Side-chain substitutions in a minibinder against an actinomycete protein

The target was a pyridoxamine 5'-phosphate oxidase N-terminal domain-containing protein from Actinomycetes, possibly a single domain of it. Its site combined a largely hydrophobic helical surface with loops and strands rich in arginine.

Target sequence: MDDTWTRVGDEDFVSLTTFRRNGIPVATPVWVAHSGDGSLVVTTPTGSGKVKRLRHNPEVELRPCSRRGTVPEGAPVVLGRAVVEESAETEAHAHRILAAKYKLQFRLVMGIERVMRRGHTDRVILRITPRG

Starting binder, 67 residues: MSEEIKDLIKFYFDMWVFESLDEMDDDDETDEEREEAYEELKKKYQSEFNNFIKEFGDDEFIYVLEN

The predicted pose of the binder on its target:
């Protein structure tokens, strides 16, 4: 079995593609982590286009990328399906997983967000599973 | 402020360029409109980064993160 799912979840950054209603792809770089149950988790602001687009089409594509979203030529394309999870319990769990993976980077980013936004930025979790 | 910490702060603001661009996305946006928005957002977040560094000295911010 190809373990590209495992490898994409281990990347520092993943280009997450979601689709407009007309089928045009929109890619954004994200942090990603294995949640331990075979799914991947991504934290995103509740107002993101990703959330809006997933309401119409839950299919996603994942590619390794640089921190600025540059996808190397020949990068594998991994197919998934995303569900938006909004509960505080899910968010706390996913954020613990992401904090374990990204360590100081995660704490710094969330700390700056708290200072800059005074705790007003709501986040949701994208739970992504393989699709075949 | 250490260059490592400054780079991580810069990363936060660079991340928000893409997140803001994503929030603005809609089905009818042209590539040209998206490019213009991207350039404006880069300027906005560069300014916010500069202001953040100026206002929040690295020692105080690091204490907040560690506690």
């Amino acid at each position: 079995m190809d373990d590209t799912w495992t490898r994409v979840g281990d990347e520092d950054f993943v280009s997450l593609t979601t689709f407009r209603r007309n089928g045009i792809p929109v890619a954004t770089p994200v942090w990603v982590a294995h949640s331990g149950d075979g799914s991947l988790v991504v934290t995103t602001p509740t107002g993101s286009g990703k959330v809006k687009r997933l309401r119409h089409n839950p299919e996603v594509e994942l590619r390794p990328c640089s921190r600025r979203g540059t996808v190397p030529e020949g990068a594998p394309v991994v197919l998934g399906r995303a569900v938006v999870e909004e509960s505080a319990e899910t968010e706390a769990h996913a954020h613990r997983i992401l904090a374990a993976k990204y360590k100081l980077q995660f704490r710094l980013v969330m700390g700056i967000e708290r200072v800059m936004r005074r705790g007003h930025t709501d986040r949701v979790i994208l739970r992504i599973t393989p699709r075949g | 402020m250490s260059e490592e910490i400054k780079d991580l702060i810069k990363f936060y603001f660079d991340m928000w360029v893409f997140e803001s661009l994503d929030e603005m996305d809609d089905d009818d946006e042209t590539d040209e409109e998206r490019e213009e928005a991207y350039e404006e957002l880069k300027k906005k977040y560069q300014s916010e980064f500069n202001n953040f560094i100026k206002e929040f000295g690295d020692d105080e911010f690091i204490y907040v993160l560690e506690n």

All structures and binding effects described here were computed, and none was measured. Each mutant was made from the running best and compared with it. Substituted residues always belong to the binder, and their contact partners to the target.

The first mutant was I9->F + F13->K + D14->S + F61->Y. In the binder's first helix, I9 had touched target I112, F13 had touched M116, and D14 had formed a salt bridge with R68; the loop residue F61 had rested against L108 and I112. Predicted affinity decreased sharply. No reliable complex emerged, and the disruption of hydrophobic and charged contacts could not be traced to any one substitution.

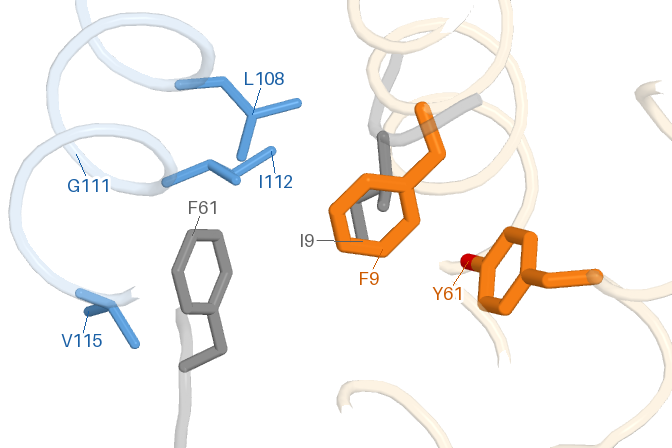
F61->Y and I9->F on the earlier pose near target L108 and I112, with old side chains gray, new ones orange and target residues blue. These views use one predicted model apiece and draw its polar contacts as dashes; the text counts only contacts that most of the models share.

I9->K alone replaced the isoleucine lying against target I112. This was predicted to be very harmful. The model could not place the binder with confidence, probably because a charged lysine is costly to bury against a hydrophobic helix.

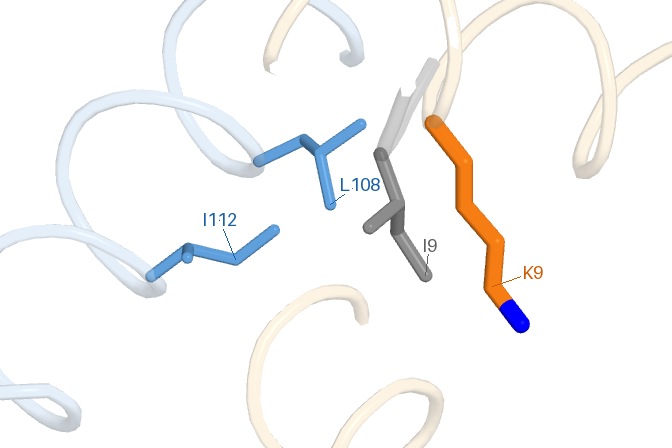
I9->K near target L108 and I112.

E19->Q neutralized a first-helix glutamate that touched target P45 and paired with K50. The mutant was far less likely to bind, by the model. Q19 kept P45 and hydrogen-bonded to R123, but the salt bridge disappeared, as did some contacts of binder D7, L8 and I9. Negative charge probably suited this basic neighborhood better than a neutral amide.

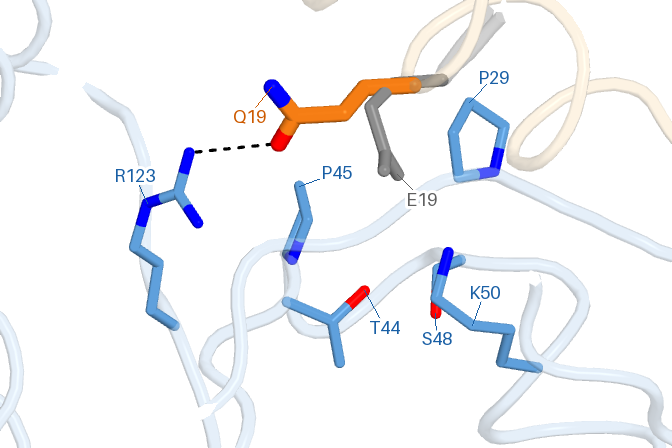
E19->Q near target P45, K50 and R123.

E48->Q made the same exchange in the second helix, where the glutamate only grazed target M116. Predicted affinity was essentially unchanged, and the substitution was not kept. Q48 remained just as peripheral, suggesting that charge mattered little without a charged partner.

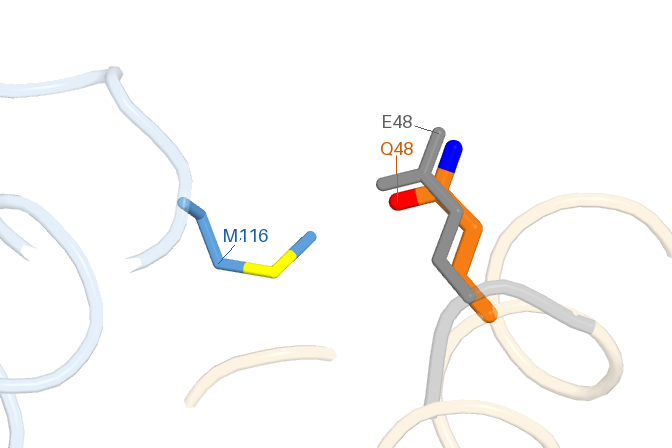
E48->Q beside target M116.

Y12->R replaced a first-helix tyrosine lying across target V109, I112 and E113. It was predicted to be harmless but brought no clear gain, so the tyrosine stayed. R12 retained the hydrophobic contacts, presumably through its long aliphatic stem. Its new salt bridge with E113 may have been offset by the nearby positive charge of R123.

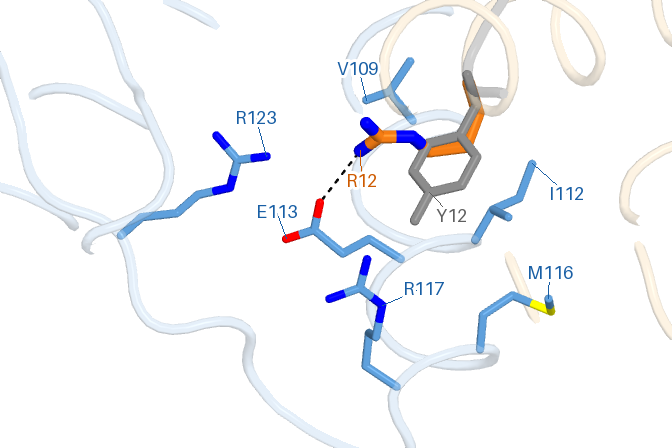
Y12->R among target V109, I112, E113 and R123.

The next mutant was D22->L + R34->L + L65->I + E66->Q. D22, late in the first helix, had hydrogen-bonded to the backbone of target G49 and K50 and formed salt bridges with K50 and R53. R34, in the second helix, lay near the like-charged R20; in the tail, L65 touched L108 and G111, and E66 skimmed R107. A large decrease in predicted affinity followed, with no dependable binding geometry. Leucine cannot reproduce the polar bonds of D22, a plausible cause that this combination did not isolate.

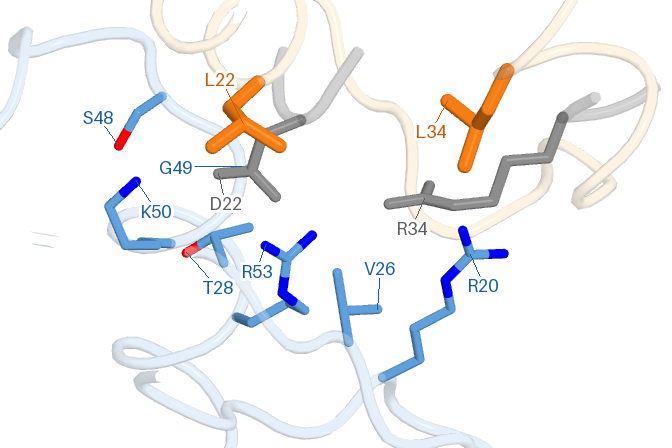
D22->L and R34->L near target R20, G49, K50 and R53.

V64->I lengthened a tail residue that had no consistent contact with the target. Predicted affinity increased, and this mutant became the running best. I64 reached target G111 and I112, and binder L65 gained L104, although binder F56 lost V115 and F61 lost I112. The extra carbon probably improved the fit to the hydrophobic helix.

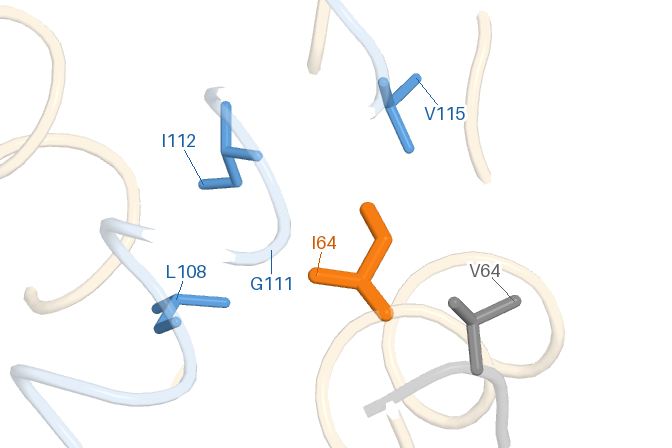
V64->I beside target G111 and I112.

D25->F + D28->S + L65->A altered both the loop between the helices and the tail. D25 had formed salt bridges with target R20 and R53, D28 had no regular partner, and L65 had covered L104 and L108. The model judged this mutant much less likely to bind and found no trustworthy pose. Losing either the acidic charge or the leucine's hydrophobic surface could have been responsible.

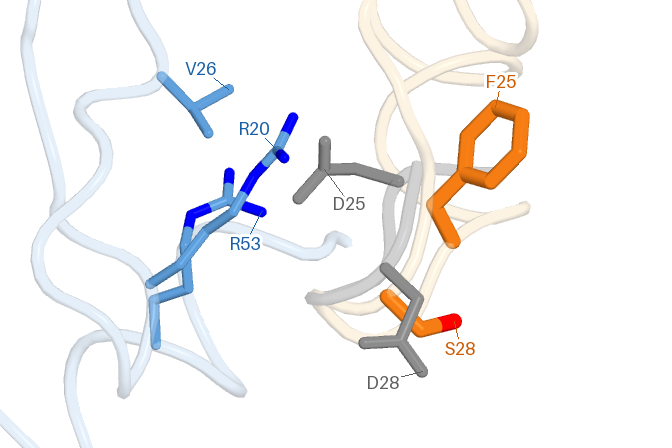
D25->F and D28->S near target R20, V26 and R53.

In L8->M + D26->E + R34->Y, the original L8 had nestled against target L104, Q105 and L108, D26 had bonded to R20 through its backbone, and R34 had sat near that same arginine. The combination was predicted to be strongly harmful. M8 and E26 preserved the old contacts, Y34 removed a likely repulsion, and binder E19 switched from K50 to R123. These contacts did not explain the decrease.

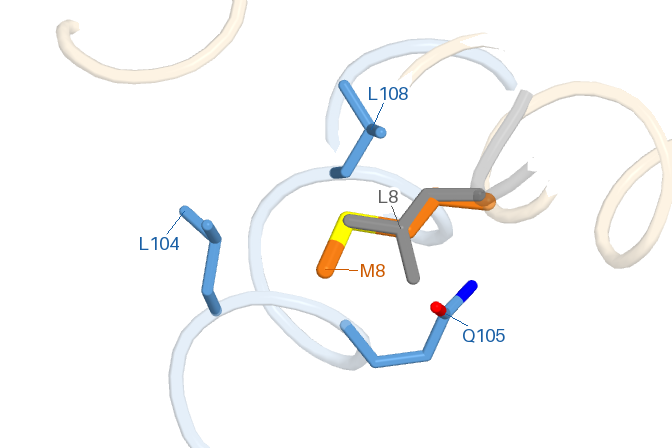
L8->M against target L104, Q105 and L108.

F11->L + D14->E + D27->E + N67->S came next. F11 had contacted target F13, W31, R67, Q105 and V109, and D14 now paired with R67. The loop residue D27 had hydrogen-bonded with R21 and N22, while the terminal N67 brushed R114. By the model, the mutant was more likely to bind, and all four substitutions were carried forward. L11 kept the old partners except W31, E14 bridged both R67 and R68, E27 lay against R20 and R21, and S67 stayed marginal. The longer acidic side chains may have reached the arginines more easily, though no substitution was tested separately.

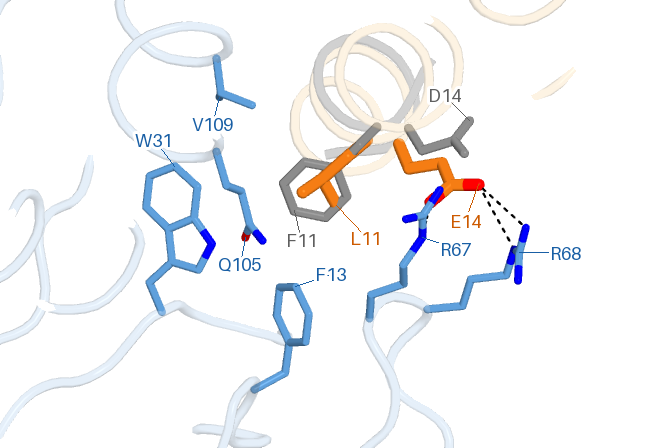
F11->L and D14->E near target F13, W31, R67 and R68.

K10->L + F18->M + D22->I + E27->R changed a lysine at the edge of target R67, a phenylalanine against P29 and R68, the aspartate at G49, K50 and R53, and the glutamate beside R20 and R21. Predicted affinity decreased steeply. No convincing complex was obtained, consistent with removing acidic groups from a basic surface and adding an arginine to it.

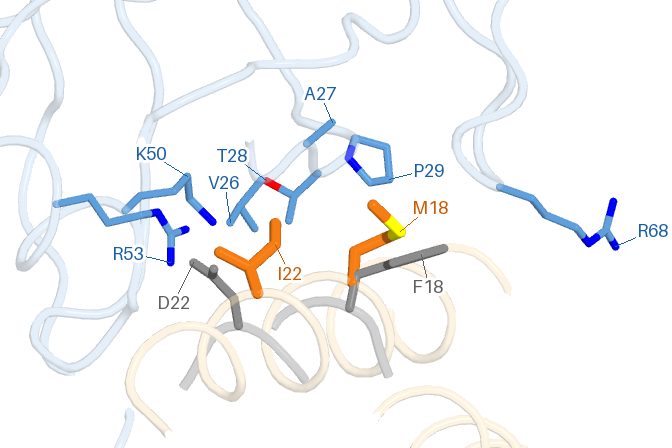
D22->I and F18->M on the earlier pose near target P29, K50, R53 and R68.

D22->S + E23->H + E29->I + R34->F again changed the aspartate paired with target K50 and R53. E23 had only skirted the region around P45 and G49, while E29 and R34 lay near R20. This set was predicted to be severely harmful, leaving the binder's position uncertain. Serine can hydrogen-bond but cannot form salt bridges, and the loss of the glutamates may have further weakened attraction to the site.

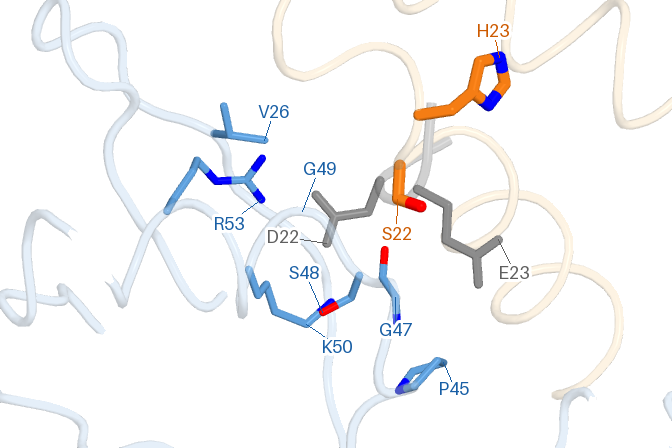
D22->S and E23->H on the earlier pose near target G49, K50 and R53.

Y12->Q + R34->N + F52->I + S67->Q replaced the tyrosine on target V109, I112 and E113, the arginine near R20, a second-helix phenylalanine on I112 and M116, and a serine loosely beside R114 and V115. The mutant was much less likely to bind, according to the model. Q12 lost E113, I52 lost I112, and N34 and Q67 had no lasting partners. Removing both aromatic rings probably left the target helix less well covered.

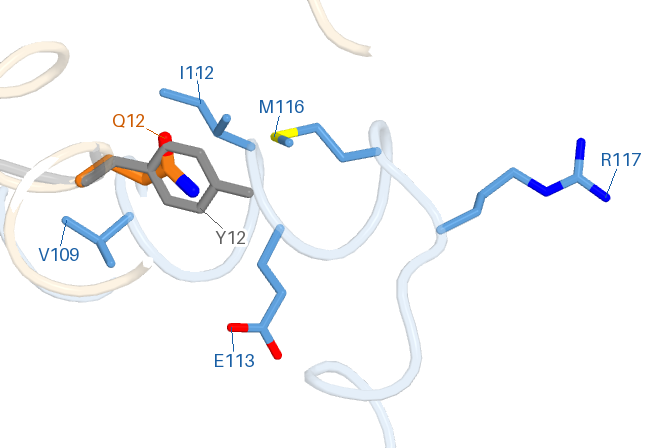
Y12->Q near target V109, I112 and E113.

Before K10->Q + F13->M + F18->Y + D25->Q, binder K10 had grazed target R67, F13 had touched M116, F18 had contacted P29 and R68, and D25 had bridged R20 and R53. Predicted affinity fell substantially. Q10 stayed peripheral and Y18 added a hydrogen bond to the R68 backbone, but M13 lost M116 and Q25 formed no salt bridges. Those losses probably outweighed the new bond.

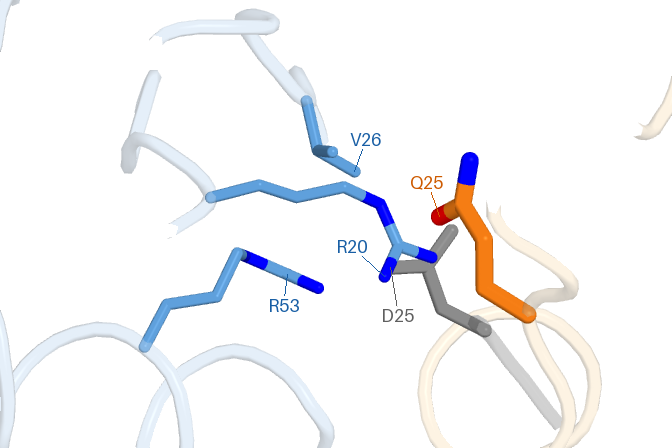
D25->Q near target R20, V26 and R53.

D7->N + Y12->F + E19->K + E27->N changed the tyrosine on the target helix and three acidic residues. D7 had paired with target R67, E19 by now with R117 and R123, and E27 had lain against R20 and R21. The combination was predicted to be highly harmful, and no well-defined pose remained. The marked shift toward positive charge was a likely cause.

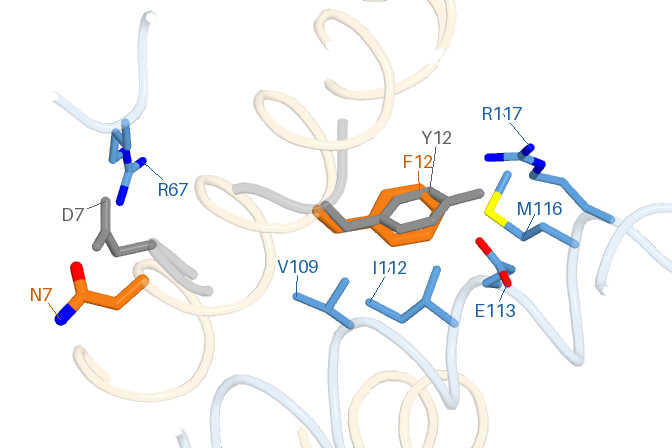
Y12->F and D7->N on the earlier pose near target R67, V109 and E113.

M24->K + D26->S + S67->D involved residues with little contact: M24 had no stable partner, D26 only approached target R20, and S67 brushed R114 and V115. Predicted affinity increased, making this the new running best. K24 stayed out of the interface, and the S26 backbone hydrogen-bonded to R20. The tail shifted to target R68, which formed a salt bridge with D67 and lost its bridge to binder E14. This new anchor may have helped, although its contribution was not isolated.

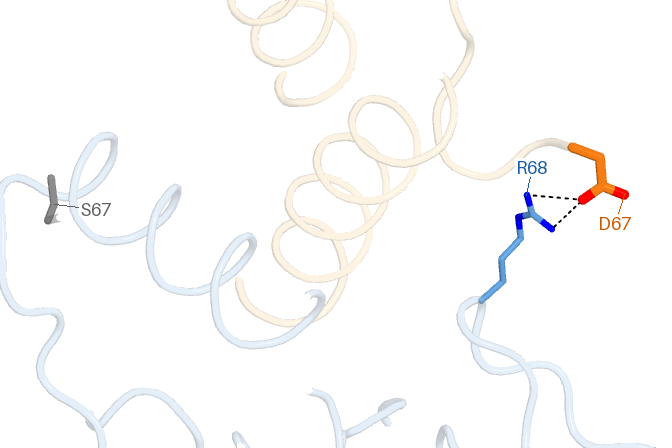
S67->D beside target R68, with the old binder laid onto the new pose.

That mutant was the best overall, with a confidently modelled interface and a predicted affinity far above that of the start. It carried F11->L + D14->E + M24->K + D26->S + D27->E + V64->I + N67->D.

Final binder: MSEEIKDLIKLYFEMWVFESLDEKDSEDETDEEREEAYEELKKKYQSEFNNFIKEFGDDEFIYILED

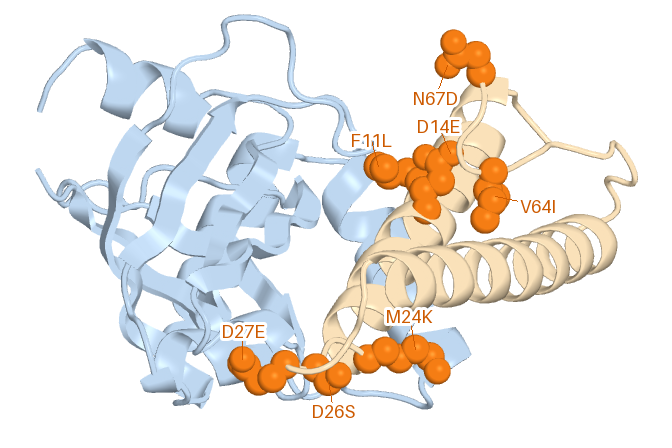
The final complex, with the target pale blue, the binder pale orange and side chains that differ from the start as orange spheres.

The predictions favored a binder with a hydrophobic face for the target helix and acidic groups for the surrounding arginines and lysines. Binder L8, I9, L11, Y12, F13 and F52 covered the target surface from L104 to M116, with M15 on W31, W16 on E113 and R117, and F18 on P29 and R68. Position 12 tolerated arginine as well as tyrosine. Isoleucine was favored over valine at position 64, although its direct contacts did not persist in the final model.

Acidic side chains were favored at binder positions 7 and 14 for target R67, at 22 for K50 and R53, at 25, 27 and 29 around R20, and at 67 for R68. That support came from contacts and combined substitutions, including the large predicted decrease in every mutant that replaced D22 or D25. Single substitutions argued most directly against putting lysine at position 9 or neutralizing E19. More broadly, the predictions favored keeping the aromatic cover over target I112 and M116 and avoiding new positive charge opposite the basic parts of the site.